# Refining a minibinder against a putative Holliday junction resolvase

The target is a putative Holliday junction resolvase from Nocardioides.

Target sequence: MTTLPGLGGRIAIRVHGTPIPQGSKRIGRHGKRAVILDNNDDVLDPWRKHVKAQAADACRYHDTITGPVRVWLRFAFPRPGSHYRTGRNAALIRDSAPRYPVAKNDLDKLQRAVLDALTDAEVWVDDGLVIDVHARKFYAGEHELAPAKPGVEIILEEVI

Starting binder sequence: MSEEEEEELFEQYEQEREDLARLRQLVRNGEYGSEEYARVLARYDQRRRELIATGAYDRFEERARRRQ

Folding the sequences together gives this model.
């Protein structure tokens, strides 16, 4: 198995789907055993599994990262329908609509879900190796750095 | 592949999984960059290259999962 050209020092992973933030915790049950669960497990679990699967696939021919790493995360969300005008102007965004997704989807919680999924995918040995994270969130396609579709673009760069 | 050859390959696969777990433990314990980390990393890298070449990850992931 050979390493693909262009992946030697930087890895790009693109994941489609509306990003889901890590939720608050609760106590649940699995059989007789008490377990810690996230309040939004019904949507978070599929998202994290999807990120894990896409990351593992994108990194199939790349060695697991075993040294310090920098991470860029570019989250893209669908713009809610309520942000658009009505009637014949329905393609236009209301003047009052925010330029960026500001109310929900806390950036630190989005980051936590993705970094955990990358560890589960064995993209790196442990997320203790992450020394730098640049996370940004956008409405899809509304910024030159924004992914065109809802999702997350993950860029990894090993450091000396 | 004979049964003996397959069992030997599976043993190499299990050793690589153990080396990865050891590297993770060393990072968590603050031992990145230690002589032990370098030694385990060298062994892990060599073993991984051999396992990729033989298709061991595809062959053995399901088998190893059942043992958990």
């Amino acid at each position: 198995m050979t390493t693909l050209p262009g992946l030697g020092g930087r890895i790009a992973i693109r994941v489609h789907g509306t990003p889901i933030p890590q939720g608050s915790k609760r106590i649940g049950r699995h059989g007789k055993r008490a377990v810690i669960l996230d309040n939004n497990d019904d949507v978070l679990d599929p998202w994290r599994k999807h990120v894990k699967a896409q990351a593992a696939d994108a990194c199939r021919y790349h060695d697991t990262i075993t040294g310090p790493v920098r991470v860029w995360l570019r989250f893209a969300f669908p713009r809610p329908g309520s942000h658009y005008r009505t009637g014949r102007n329905a393609a236009l965004i209301r003047d009052s609509a925010p330029r960026y997704p500001v109310a929900k989807n806390d950036l630190d919680k989005l980051q936590r879900a993705v970094l955990d999924a990358l560890t589960d995918a064995e993209v790196w040995v442990d997320d203790g190796l992450v020394i730098d994270v640049h996370a940004r969130k956008f409405y899809a396609g509304e910024h030159e750095l924004a992914p065109a579709k809802p999702g997350v673009e993950i860029i990894l760069e090993e450091v000396i | 592949m004979s049964e003996e050859e397959e069992e030997e390959l599976f043993e190499q696969y299990e050793q690589e999984r153990e080396d990865l777990a050891r590297l993770r433990q060393l990072v968590r314990n603050g031992e990145y960059g230690s002589e032990e980390y370098a030694r385990v990393l060298a062994r892990y890298d060599q073993r991984r290259r051999e396992l990729i070449a033989t298709g061991a990850y595809d062959r053995f992931e399901e088998r190893a999962r059942r043992r958990q």

All structures and binding effects described here are computed predictions, not measurements.

## Round 1: N29→A

Each round alters the template, the best design so far. Initially this is the starting binder, which has no reliable placement on the target, so the partners of its helix 1 residue N29 are unknown. With N29→A in place, predicted binding is about the same as for the template. Trimming the amide to a methyl leaves the placement uncertain, and the change is not kept.

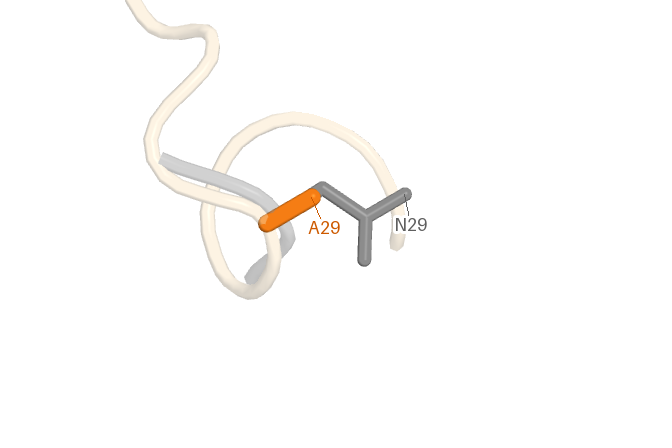
Binder change N29→A, with the old side chain gray and the new one orange; target residues, blue in close-ups, are too distant to appear here. Each close-up shows one of several predicted models, with close polar atoms joined by dashes; a bond that most other predictions lack is treated as absent in the text.

## Round 2: V27→R/L41→K/R48→E

Two hydrophobic binder residues, V27 in helix 1 and L41 in helix 2, become positive, while R48 in helix 2 reverses its charge. None has known contacts. Against the target, this variant is predicted to perform worse than the template. It has no dependable placement either, and the loss cannot be traced to any one change.

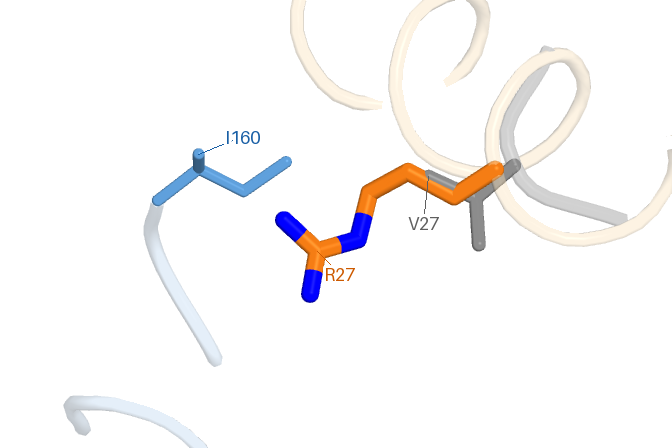
Binder change V27→R with target I160, the old binder superimposed on the new pose.

## Round 3: R17→Q

Binder R17 in helix 1, its partners unresolved, becomes a neutral but still polar glutamine. For R17→Q, computed binding to the target is lower. The positive charge or long reach of arginine may be useful here, although no trustworthy contacts confirm this.

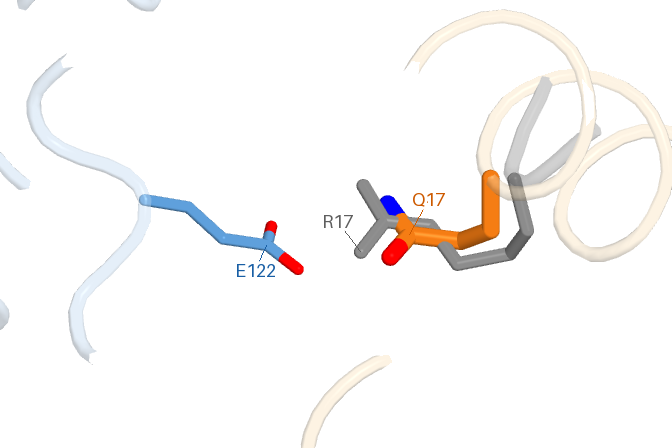
Binder change R17→Q with target E122.

## Round 4: V27→A

Binder V27, still without assigned contacts, loses its branched side chain. Under V27→A, interaction with the target is expected to be disfavored. The binding geometry stays uncertain. Since alanine generally suits helices, lost hydrophobic surface is a likelier cause than a weakened helix.

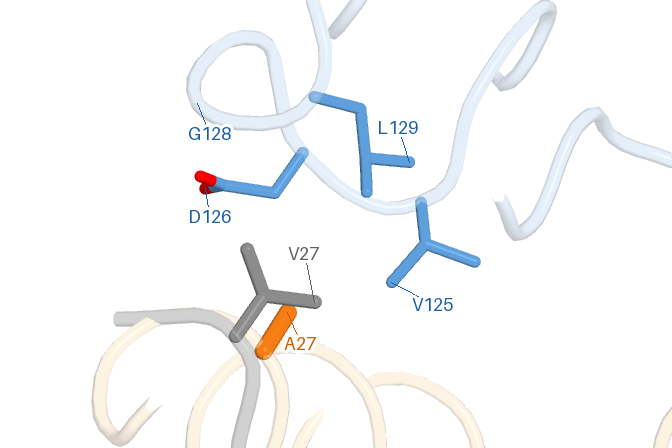
Binder change V27→A with target V125, D126, G128 and L129.

## Round 5: L23→Y/V27→R

Two aliphatic residues a turn apart on binder helix 1, neither with established partners, become larger and more polar. L23→Y/V27→R is a predicted loss for binding. No reliable contacts explain it, although the result fits a preference for valine at position 27.

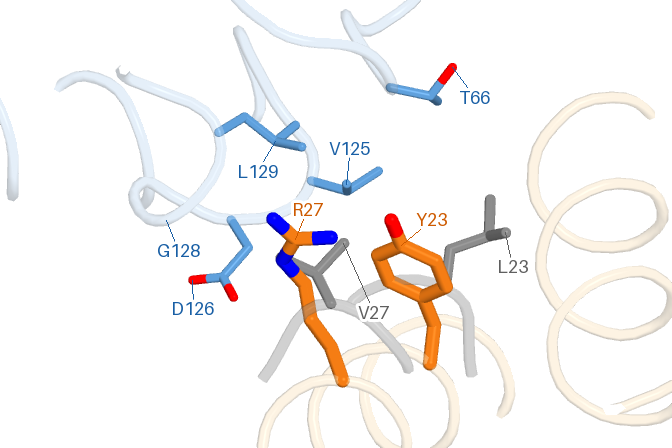
Binder changes L23→Y/V27→R with target T66, V125, D126, G128 and L129.

## Round 6: R17→K/R24→L/A53→K

Binder helix 1 gives up two arginines, and helix 2 gains a lysine. What the original residues touch is unclear. When these changes are modeled, the complex is destabilized. The variant cannot be placed with confidence, so the cause is open, and the starting binder remains the template.

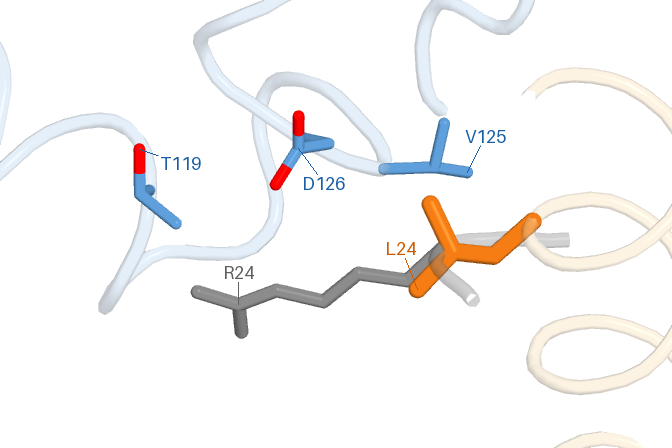
Binder change R24→L with target T119, V125 and D126.

## Round 7: L41→A

Binder L41 in helix 2, with no defined partner, shrinks to alanine. With L41→A in place, predicted binding is far stronger than for the template. The binder now adopts a well-defined position, with A41 resting against target T66. A methyl group probably lets the helix approach where leucine would crowd the surface. This variant becomes the template.

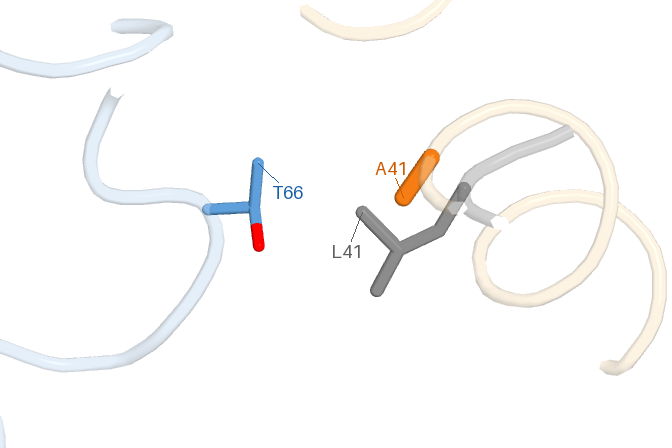
Binder change L41→A with target T66.

## Round 8: L23→A/Y32→F

In the template, binder L23 touches target V125, while Y32, in the binder's loop, lies against target G67, P68 and L129. Against the target, the L23→A/Y32→F variant is predicted to perform far worse than the template. The defined placement disappears. Losing the hydrophobic contact with V125 is a plausible cause, but removal of the tyrosine hydroxyl may also contribute.

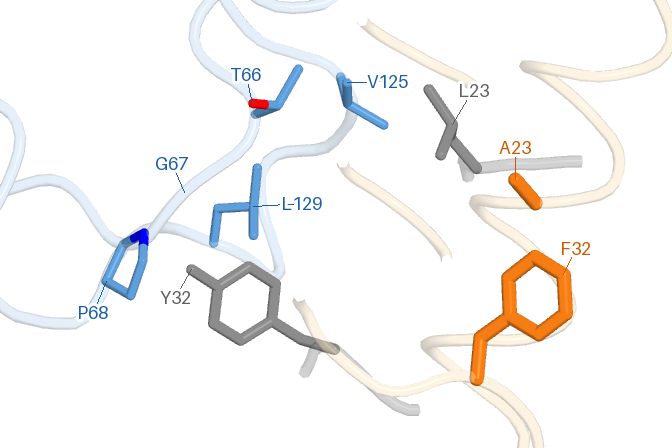
Binder changes L23→A/Y32→F, overlaid on the earlier design's pose, with target T66, G67, P68, V125 and L129.

## Round 9: L20→K

Binder L20 in helix 1, which contacts target E122 and V125, becomes lysine. For L20→K, modeled binding is lower. K20 still touches E122 and forms a salt bridge with it, but leaves V125. Binder R24 trades its hydrogen bond to the target T119 backbone for a salt bridge with target D126, and binder Y44 now meets V125. The new charge pairs apparently fail to repay the lost leucine contact and hydrogen bond.

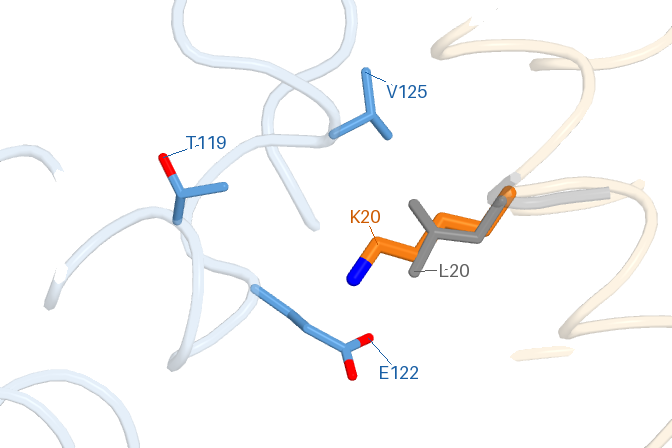
Binder change L20→K with target T119, E122 and V125.

## Round 10: Y44→F

Binder Y44 in helix 2 leans on target T64 and hydrogen bonds to it. Phenylalanine removes only the hydroxyl. Under Y44→F, interaction with the target is expected to be favored. The ring still meets T64, suggesting that the hydrogen bond does not cover the cost of taking the hydroxyl out of water. F44 joins the template.

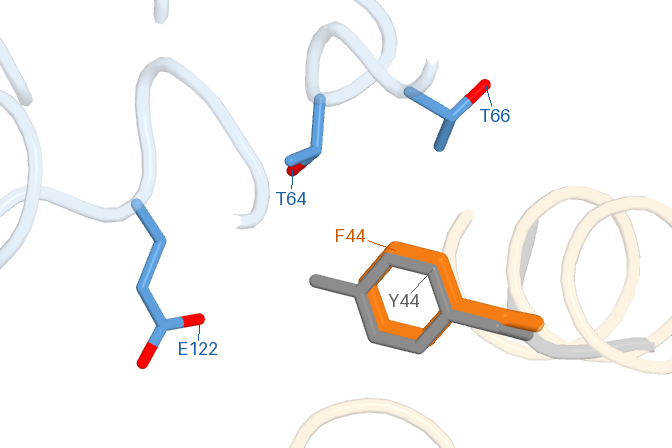
Binder change Y44→F with target T64, T66 and E122.

## Round 11: Y32→R

Binder loop residue Y32, now touching target G67 and P68, becomes arginine. Y32→R is a computed loss for binding. R32 instead contacts target L129 and hydrogen bonds to the backbone of target G128. A flexible, charged side chain may be costly to hold beside a nonpolar leucine, even with that bond. The template keeps Y32.

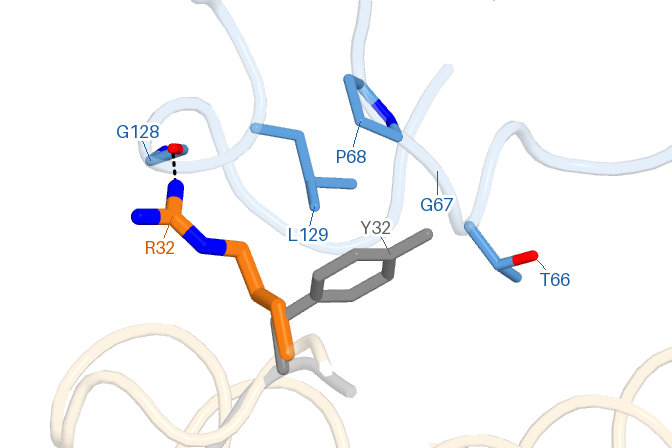
Binder change Y32→R with target T66, G67, P68, G128 and L129.

## Round 12: V27→G/Y37→K

Binder V27 nestles against target D126, G128 and L129. Binder Y37, in helix 2, covers target T66 and hydrogen bonds to its backbone. When V27→G/Y37→K is modeled, the complex is greatly destabilized, and no clear binding position remains. Either change could be responsible: glycine removes a hydrophobic contact and tends to loosen helices, while lysine lacks tyrosine's flat ring and hydroxyl.

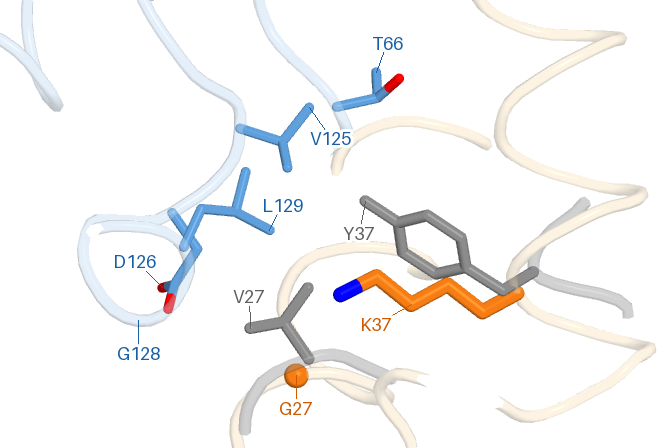
Binder changes V27→G/Y37→K with target T66, V125, D126, G128 and L129.

## Round 13: L23→E

Binder L23, which sits against target V125, becomes glutamate. With L23→E in place, predicted binding is far weaker than for the template, and the binder's placement becomes unreliable. A carboxylate probably fares poorly against valine, which offers nothing to replace the water it must shed.

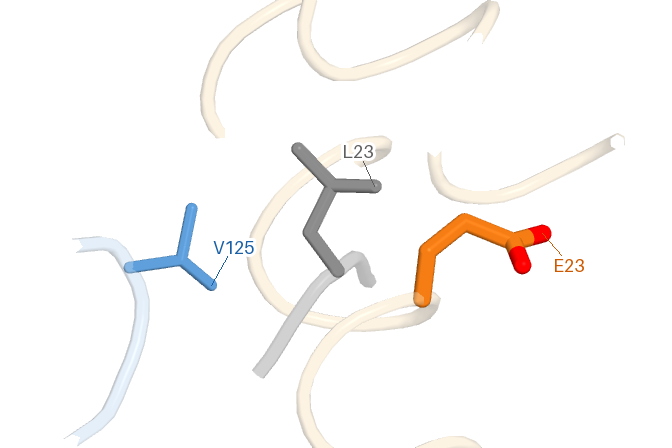
Binder change L23→E, overlaid on the earlier design's pose, with target V125.

## Round 14: D45→N/F60→A

Binder D45 in helix 2 only grazes target T64 and T66, and binder F60 in helix 3 has no lasting target contact. Against the target, the D45→N/F60→A variant is predicted to perform far better than the template.

N45 meets target D63 and hydrogen bonds to the T64 backbone, while binder I52 gains a contact with target Y61. A60 makes no consistent contact. Removing a negative charge near D63 while adding a hydrogen bond donor is a plausible explanation, but neither change is tested alone. Both enter the template.

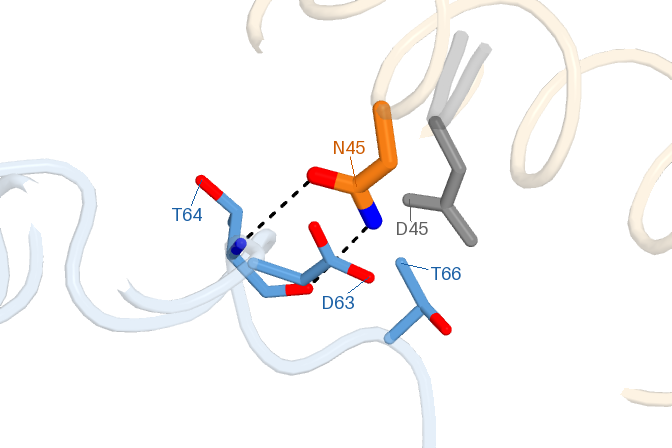
Binder change D45→N with target D63, T64 and T66.

## Round 15: I52→V

Binder I52 in helix 2, which rests on target Y61, is shortened by one carbon. For I52→V, computed binding is steady. Valine still reaches Y61, so the extra carbon seems dispensable. The template retains I52.

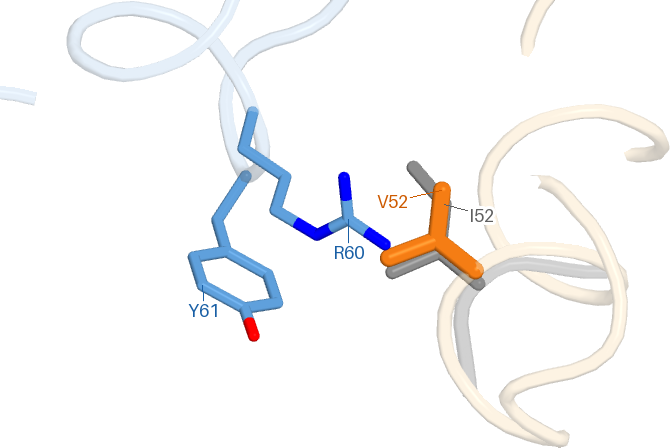
Binder change I52→V with target R60 and Y61.

## Round 16: Y32→V/I52→V/R67→L

Binder Y32 touches target G67 and P68, binder I52 touches target Y61, and binder R67 in helix 3 has no persistent target partner. Under this variant, interaction with the target is expected to be favored.

V32 shifts its contact to target L129, V52 keeps Y61, and L67 finds no regular partner. A compact hydrophobic residue may suit L129 better than arginine does. Since I52→V alone is about neutral, the gain probably involves position 32 or 67, though their effects cannot be separated. All three changes are kept.

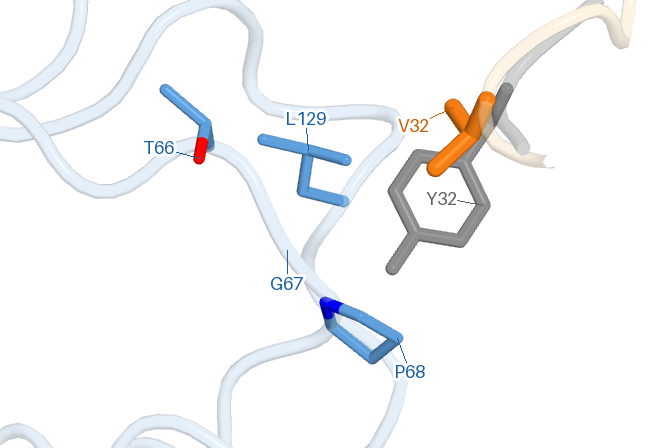
Binder change Y32→V with target T66, G67, P68 and L129.

## The resulting design

The best design overall comes from round 16 and carries Y32→V/L41→A/Y44→F/D45→N/I52→V/F60→A/R67→L. Its predicted binding is far better than that of the starting binder, and its interface is modeled with confidence.

Final binder sequence: MSEEEEEELFEQYEQEREDLARLRQLVRNGEVGSEEYARVAARFNQRRRELVATGAYDRAEERARRLQ

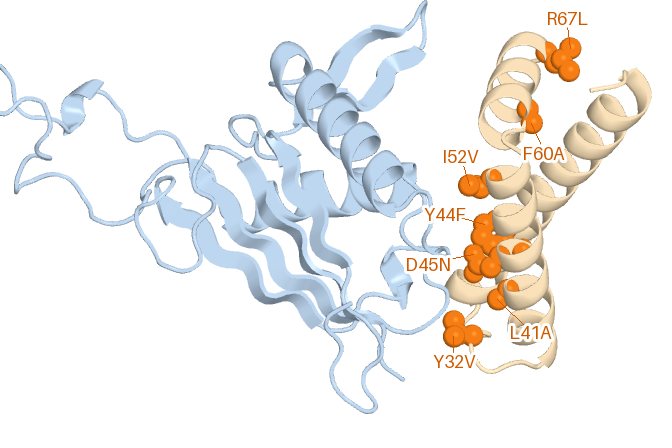
The whole final complex, with the target pale blue, the binder pale orange and the side chains that differ from the start as orange spheres.

## What this target wants from a binder

The predictions favor hydrophobic side chains around target V125 and L129, supplied by binder L20, L23, V27 and V32. Along target Y61 to T66, they favor a small residue at binder position 41 and an aromatic ring without a hydroxyl at 44. Binder Y37 and the neutral amide of N45 hydrogen bond to this stretch's backbone, though neither contribution is isolated. Either valine or isoleucine at binder position 52 serves target Y61.

Complementary charges complete the modeled interface. Binder R17 and R48 pair with target E122, binder R28 with target D126, binder R49 with target D63, and binder D58 with target R60. Binder R24 hydrogen bonds to the target backbone at T119 and V125.

On the binder, the predictions argue against lysine at 20, glutamate at 23, arginine at 32, glutamine at 17, a smaller residue at 27, leucine's bulk at 41 and, less certainly, an acid at 45. At positions 20 and 32, they favor a nonpolar contact over a charged replacement, even when that replacement adds a salt bridge or hydrogen bond.